Designing a nanobody against a helix-turn-helix domain protein from Bythopirellula

The target sequence: MDIYSEDRITLNQLAKECSRNPSTIWRWHLNGVRGVKLETYVEGGCRFTSRQAHRRFQQRCTDAANGTSPQPKTSIQRERDIQRAEAELAEMGL

The starting nanobody, numbered sequentially along the chain: QVQLVESGGGLVQAGGSLTLSCVASGRTSSIKALGWFRQAPGKEREFVAAIEVSTGVTNYADSVKGRFTISRDDAKNTVYLQMNSLKPEETAVYYCAAFVSTPGGYSSEDDDYWGQGTQVTVSS

The predicted pose of the binder on its target:
């Protein structure tokens, strides 16, 4: 929901907790992995993330690896979105 | 391609200061962030500091905060690391890194470029 109210952690602290090189965590923020970026924010001139944001990143990466990622949307998801929009327009008589 | 060349390493007494420089060349417009890492013998490479190109936001390892300062000269494509109050445990090879733009979204392969490193030795 609101990353500013979540459990704040620095990118370097996240790297330590994941047993990863800090360059990997910076790459997650800057470039992402398969279109999934680690959510971050700036406070006091420093870049932060949250433990909850890291969990969301992990889930989205898992979805991408399994072919169920919300970004980019699959053809099936796009079709479902179109059908919802068409149903709303039909309800309005358009 | 991006090439990185570090300089400024050397031997310094504990409590002393050094300034490291890293000059970037090649496709420097693709660089999103520049940073410094270090590797002591028998240890894994660790983060020291980074600066984001577009925002100027900096981040430091806890162990160096307040003593080290990263800065960038836009006109020269150069990043600096000012190291003050150096400790013997900071003896390491210091590497410059550039984090560049990734075209398209499907590769998790490295977009990082690294220099050859510059040795910093802090004598007790």
């Amino acid at each position: 929901m609101d990353i500013y109210s979540e459990d704040r952690i620095t990118l370097n602290q996240l790297a330590k907790e994941c047993s990863r090189n800090p360059s990997t965590i910076w790459r997650w923020h800057l470039n992402g992995v398969r279109g999934v970026k680690l959510e971050t924010y700036v406070e006091g001139g420093c870049r932060f993330t949250s433990r909850q944001a890291h969990r969301r990143f992990q889930q989205r990466c898992t979805d991408a690896a399994n072919g169920t990622s919300p970004q980019p949307k699959t053809s099936i998801q796009r079709e479902r979105d179109i059908q919802r929009a068409e149903a709303e327009l039909a309800e309005m008589g358009l | 391609q991006v090439q990185l060349v570090e300089s400024g390493g050397g031997l310094v007494q504990a409590g002393g200061s050094l300034t490291l420089s890293c000059v970037a060349s090649g496709r420097t417009s693709s660089i999103k962030a520049l940073g410094w890492f270090r590797q002591a013998p028998g240890k894994e490479r660790e983060f020291v500091a980074a600066i984001e190109v577009s925002t100027g936001v900096t981040n430091y390892a806890d162990s160096v905060k307040g003593r080290f300062t990263i800065s960038r000269d836009d006109a020269k494509n150069t990043v600096y690391l000012q190291m003050n109050s150096l400790k013997p445990e900071e003896t390491a090879v210091y590497y410059c890194a550039a984090f560049v733009s990734t075209p398209g979204g499907y590769s998790s392969e490295d977009d990082d470029y690294w220099g050859q490193g510059t040795q910093v030795t802090v004598s007790s």

All structures and outcomes here are computed predictions, not laboratory measurements.

Do G105L and S108D, both in the binder's CDR3, strengthen or weaken the complex? Prediction: They do neither. The starting design has no reliable modelled position on the target, and neither Leu105 nor Asp108 finds a lasting partner there. The starting design remains the parent, the best so far on which each trial is built.

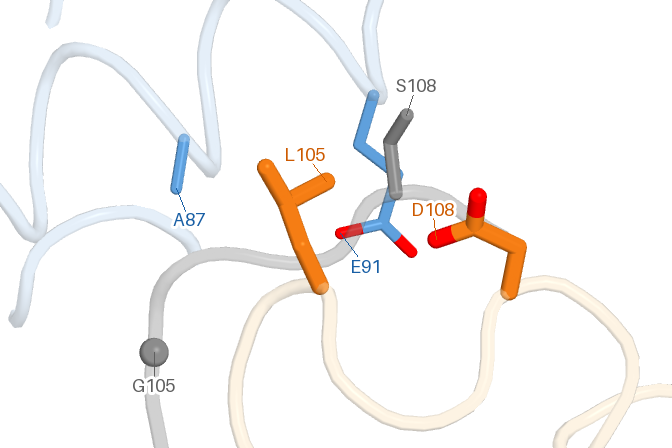
G105L and S108D near target Ala87 and Glu91, with old side chains in gray, new ones in orange and target residues in blue. Throughout, dashed lines are the polar contacts of just the one model drawn; some don't hold up in repeat predictions, and the text doesn't count them.

Tell me if Y106G and D112L, also in CDR3, compromise binding. Prediction: They don't; they strengthen it greatly. The binder now settles on the target, with Leu112 against target Arg27, whose long hydrocarbon stem can accommodate a greasy neighbour. Gly106 makes no lasting contact, so any benefit from it is presumably indirect, perhaps through less bulk or more flexibility. Both replacements enter the parent.

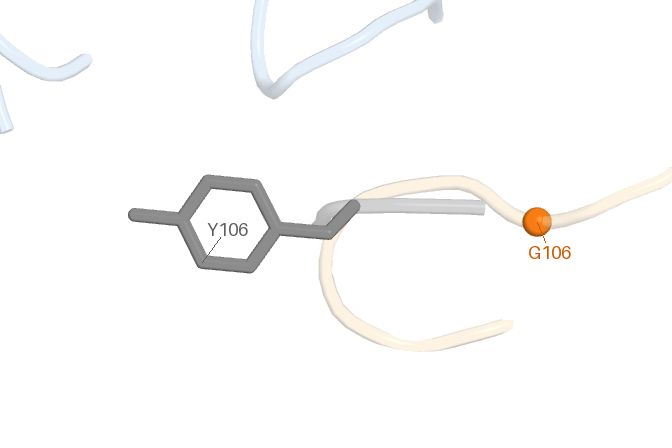
Y106G, with no target residue near enough to be drawn.

What do F99L and S108R in CDR3 do to the strength of the complex? Prediction: They weaken it severely. Binder Phe99 lies across target Ser23, Trp26, Arg27 and Leu30, whereas the smaller leucine keeps only Trp26 and Leu30. Position 108 loses its backbone hydrogen bond to target Arg27, and the new arginine only grazes the target. Contacts gained elsewhere, including binder Glu52 against target Arg47, do not compensate. The broad aromatic ring probably covers this patch better.

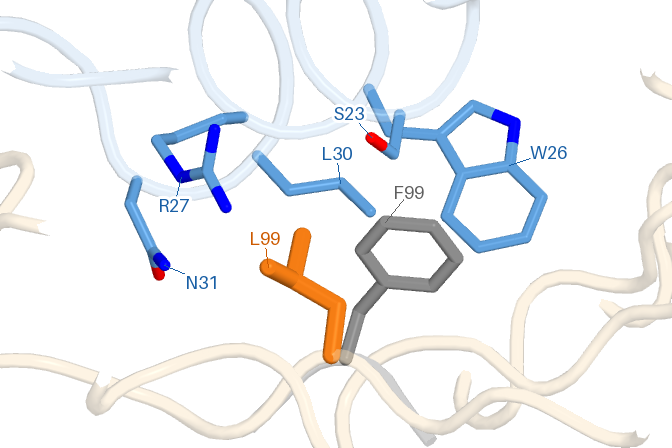
F99L with target Ser23, Trp26, Arg27, Leu30 and Asn31.

Relative to the parent, would S108W and L112Y be expected to raise or lower binding? Prediction: Lower it, most likely by a lot. Both binder positions touch target Arg27 in the parent, Ser108 through its backbone and Leu112 by packing. With large aromatics there, the binder can no longer be placed reliably. Crowding around the arginine is one possible reason.

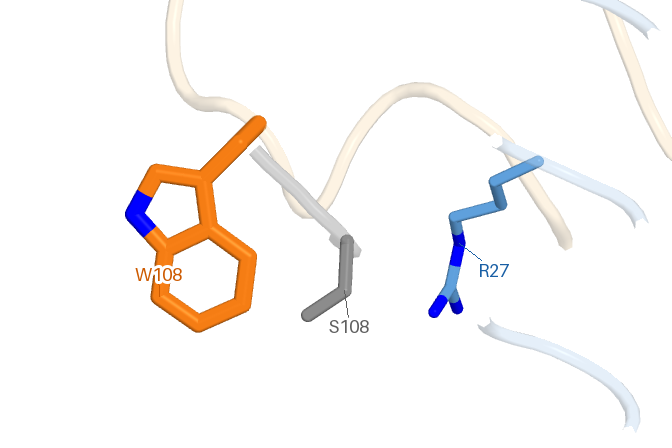
S108W with target Arg27.

Do V57I and T58R in CDR2, together with S108Y and L112A in CDR3, strengthen or weaken the complex? Prediction: They weaken it greatly. In the parent, binder Val57 rests against target Val42, Cys46 and Arg47, while Thr58 forms a backbone-to-backbone hydrogen bond with target Gly45. The variant enlarges both residues and also alters the two beside target Arg27. No dependable arrangement survives, and the blame could lie in either loop.

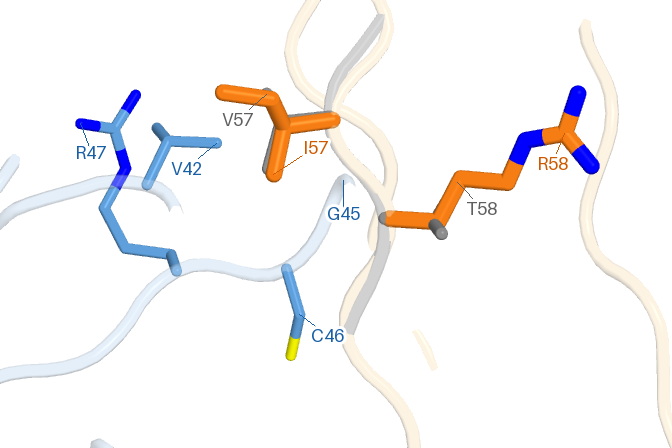
V57I and T58R with target Val42, Gly45, Cys46 and Arg47.

Tell me if A50M in CDR2 and S101D in CDR3 compromise binding. Prediction: They don't; they strengthen it. Binder position 50 touches target Trp26 before and after, but methionine's long, flexible side chain may fit the indole ring more fully than alanine's methyl group. Asp101, like the serine before it, only brushes target Asn31. The gain comes even though binder Lys32 stops packing against target Leu30 and binder Leu112 eases away from Arg27. This variant becomes the parent.

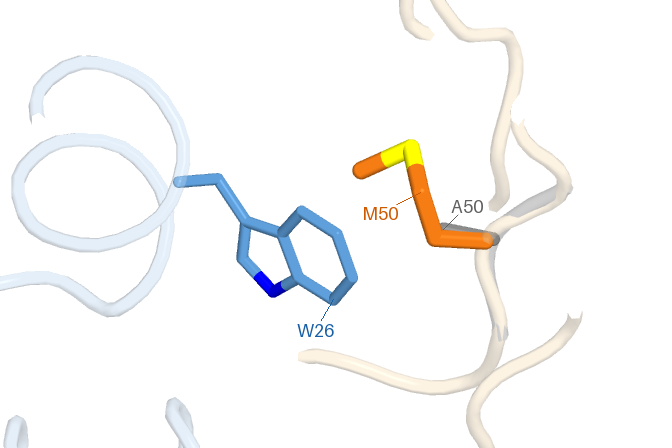
A50M with target Trp26.

What do N59D in CDR2 and F99Y, G105W and L112D in CDR3 do to the strength of the complex? Prediction: They weaken it drastically, leaving no well-defined complex. Binder Asn59 normally lies against target Trp26 and Arg47 and hydrogen-bonds to the Arg47 backbone, while Phe99 covers the patch around Trp26. Adding a charge at one and a hydroxyl at the other may disturb closely fitted sites. Gly105 and Leu112 have only marginal contacts, but their replacements could contribute too.

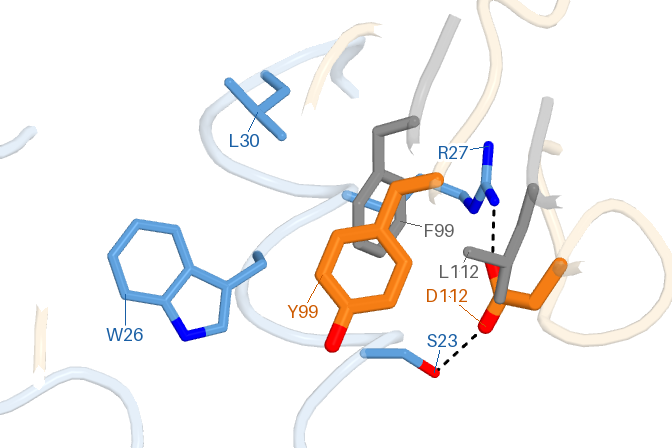
F99Y and L112D with target Ser23, Trp26, Arg27 and Leu30.

Relative to the parent, would E52G in CDR2 and L112S in CDR3 be expected to raise or lower binding? Prediction: Lower it, most likely sharply. Binder Glu52 leans on target Trp26 and His29, hydrogen-bonds to His29 and forms a salt bridge with Arg47. Glycine has no side chain to do any of this, and the binder's placement becomes uncertain. Since Leu112 only skims the target, the missing glutamate is the likelier cause, though it is not tested alone.

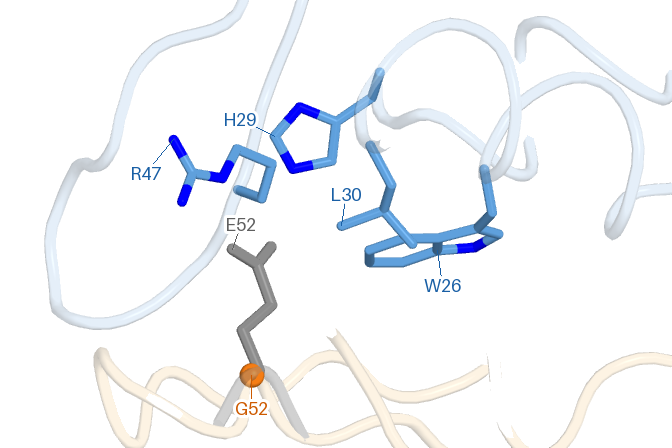
E52G with target Trp26, His29, Leu30 and Arg47.

Do V57A in CDR2 and V100T in CDR3 strengthen or weaken the complex? Prediction: They strengthen it. Binder Ala57 keeps target Val42 but gives up Cys46 and Arg47. Thr100, similar in shape to valine but more polar, preserves the backbone hydrogen bond to target Asn31. Meanwhile binder Lys32 regains its packing against target Leu30. A smaller residue at 57 may let the binder sit more comfortably, but the contacts do not clearly explain the gain. Both replacements are carried forward.

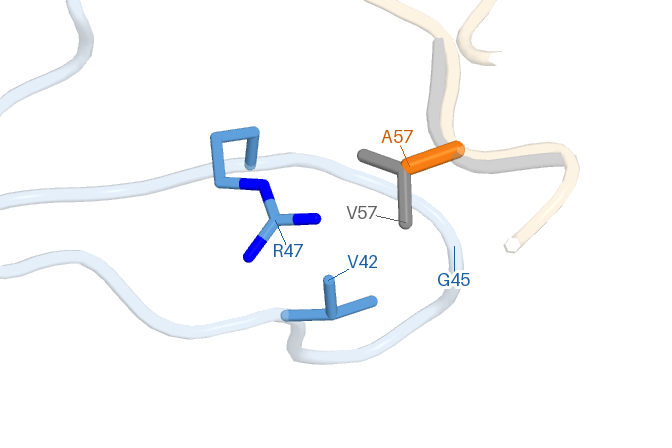
V57A with target Val42, Gly45 and Arg47.

Tell me if G104L and E109D in CDR3 compromise binding. Prediction: No, binding stays about the same. Binder Gly104 just reaches target Arg84, and leucine makes no persistent contact. Shortening Glu109 to aspartate keeps both the negative charge and a glancing contact with target Arg27. These positions seem peripheral, and the parent is unchanged.

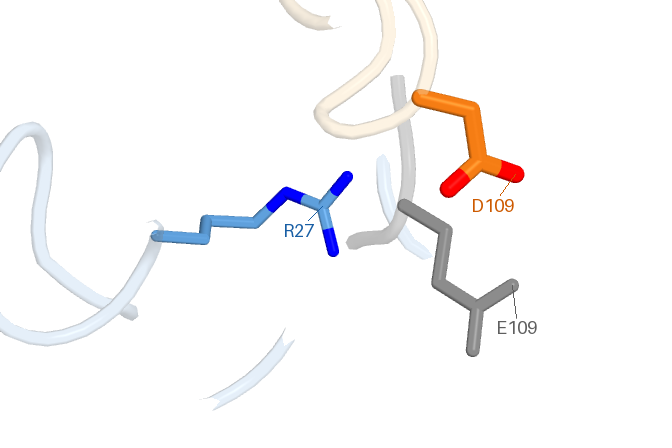
E109D with target Arg27.

What do K32I in CDR1 and L112V in CDR3 do to the strength of the complex? Prediction: They weaken it greatly. Binder Lys32 sits near the like-charged target Lys37, yet it hydrogen-bonds to Asn31 and to the backbone of Leu30. Isoleucine retains the packing against Leu30 but cannot make those bonds, and binder Asp111 also loses its hydrogen bond to Asn31. Val112 now packs against target Arg27 and binder Glu109 forms a salt bridge with it, but these apparently cannot replace the polar network around Asn31.

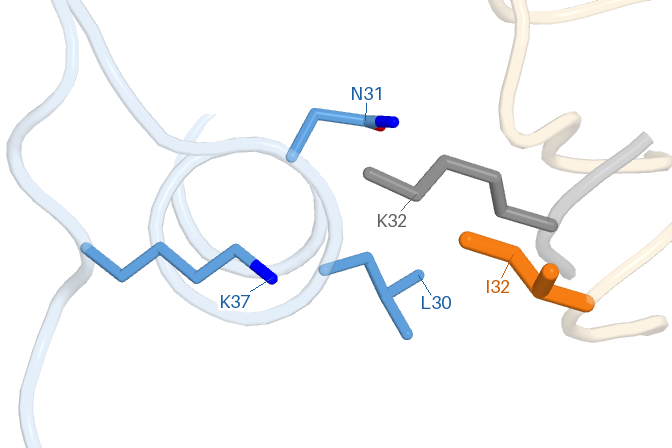
K32I with target Leu30, Asn31 and Lys37.

Relative to the parent, would N59R in CDR2 and G105Q in CDR3 be expected to raise or lower binding? Prediction: Lower it, most likely steeply. The binder again has no settled position. Arginine puts a long, positive side chain where compact Asn59 fits against target Trp26 and Arg47, so crowding and repulsion are both plausible. Binder Gly105 has no regular contact to lose, although glutamine might change the loop's shape.

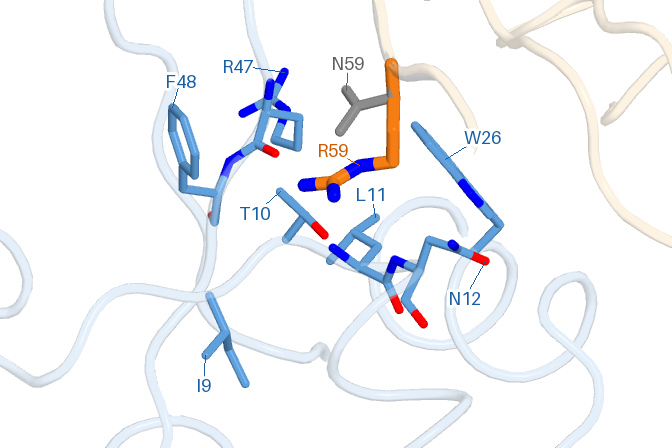
N59R with nearby target residues, including Asn12, Trp26 and Arg47.

Do G104A and D111P in CDR3 strengthen or weaken the complex? Prediction: They weaken it badly. Binder Asp111 lies against target Arg27, forms a salt bridge with it and hydrogen-bonds to Asn31. Proline, uncharged and rigid, manages only a faint touch on Asn31. Ala104 has no lasting contact, and a larger leucine there was tolerated earlier, so losing the aspartate is the more probable cause.

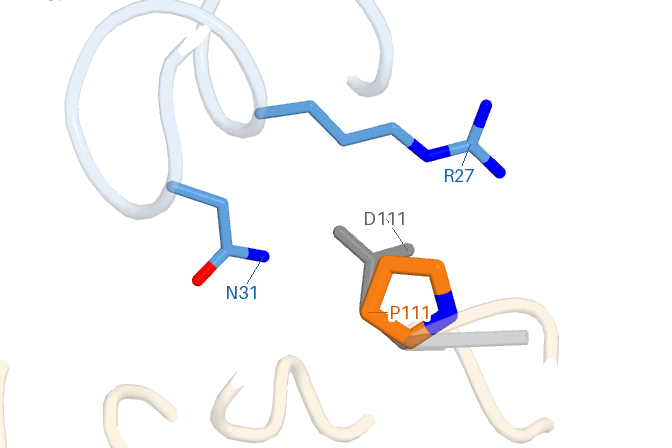
D111P with target Arg27 and Asn31.

Tell me if T100F, G105M, D111G and L112V, all in CDR3, compromise binding. Prediction: Yes, binding is severely compromised. Binder Phe100 keeps the backbone hydrogen bond to target Asn31, Met105 finds no stable partner, and Val112 rests against target Arg27. Gly111, however, gives up the aspartate's salt bridge and hydrogen bond, and binder Lys32 loses its own bond to Asn31. Nonpolar contact with Arg27 again seems a poor substitute for these interactions.

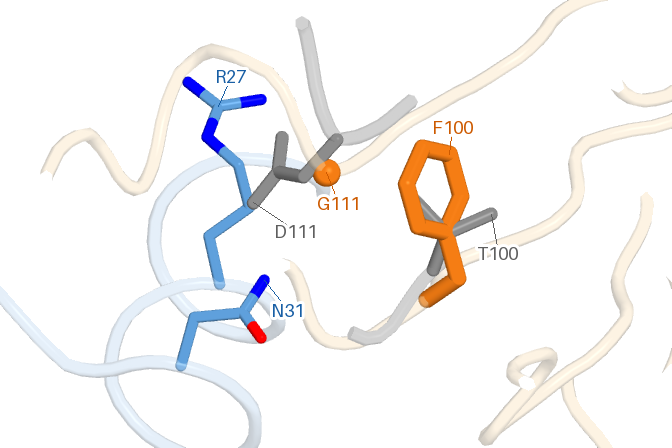
D111G and T100F with target Arg27 and Asn31.

What do D101H, T102V, G104V and S108E in CDR3 do to the strength of the complex? Prediction: They strengthen it. Binder Ser108 hardly reaches target Arg27, whereas Glu108 lies against Val33 and hydrogen-bonds to the Arg34 backbone, despite the like charge of target Glu88 nearby. Val102 sits against target Asn31, which threonine only grazed. His101 remains marginal and Val104 has no lasting contact. The new contacts at 102 and 108 plausibly explain the gain, though neither is isolated. All four join the parent.

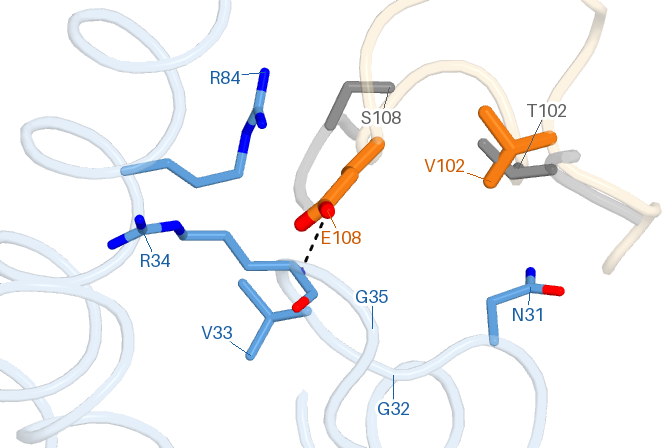
S108E and T102V with nearby target residues, including Asn31, Val33 and Arg34.

Relative to the parent, would M50L in CDR2 and D111G in CDR3 be expected to raise or lower binding? Prediction: Lower it, most likely. Binder Gly111 loses the aspartate's hold on target Arg27 and Asn31. Leu50 still touches target Trp26, but binder Glu52 no longer packs against Trp26 or His29, and binder Ala33 leaves Leu30. A new backbone hydrogen bond from binder Val102 to Asn31 does not make up the difference. Either replacement could contribute, and neither is kept.

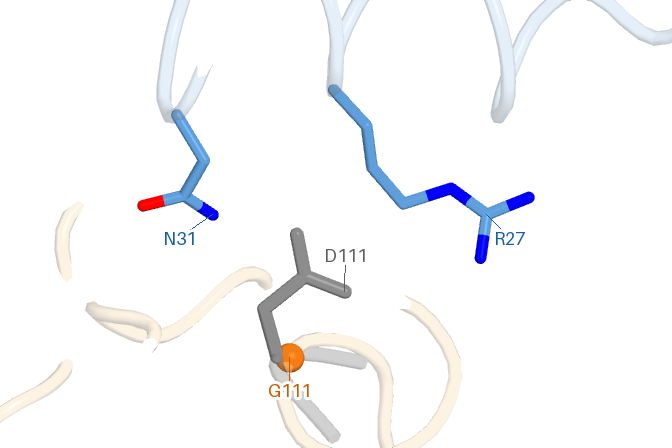
D111G with target Arg27 and Asn31.

The best design overall carries A50M, V57A, V100T, S101H, T102V, G104V, Y106G, S108E and D112L. It is predicted to bind far better than the starting design, with a well-defined interface.

The final sequence: QVQLVESGGGLVQAGGSLTLSCVASGRTSSIKALGWFRQAPGKEREFVAMIEVSTGATNYADSVKGRFTISRDDAKNTVYLQMNSLKPEETAVYYCAAFTHVPVGGSEEDDLYWGQGTQVTVSS

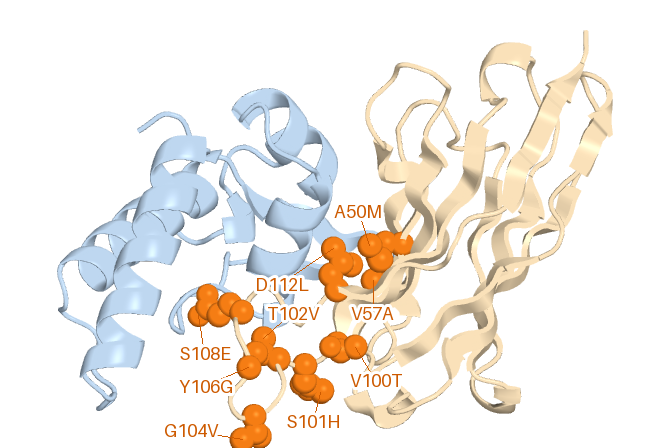
The whole final complex, with the target pale blue, the binder pale orange and side chains that differ from the start as orange spheres.

What, then, does this target want from a binder? The predictions favor aromatic and nonpolar cover for the helix bearing target Ser23, Trp26, Arg27 and Leu30. Binder Phe99 spans that patch, supported by Met50, Ala33 and the framework residues Phe37 and Phe47.

Around this core, they favor specific polar partners: binder Glu52 for target His29 and Arg47, Asn59 for the Arg47 backbone, Asp111 for Arg27 and Asn31, and Lys32 for Asn31 and the Leu30 backbone. The backbones of binder Thr58 and Thr100 bond to target Gly45 and Asn31. At the edges, the favored design has a small Ala57 against target Val42, Val102 against Asn31, and Glu108 reaching Val33 and Arg34. It also keeps Gly106 and Leu112, which arrive together with the largest predicted gain, although neither has a firm final contact.

The predictions argue against stripping the polar side chains from binder positions 32, 52 and 111, charging position 59, replacing Phe99, or putting aromatics at 108 and 112. Larger side chains at 104 and 105 find no lasting partner. Because every trial combines replacements, these preferences are inferences, best supported for Asp111, whose removal accompanies weaker predicted binding in each combination tried.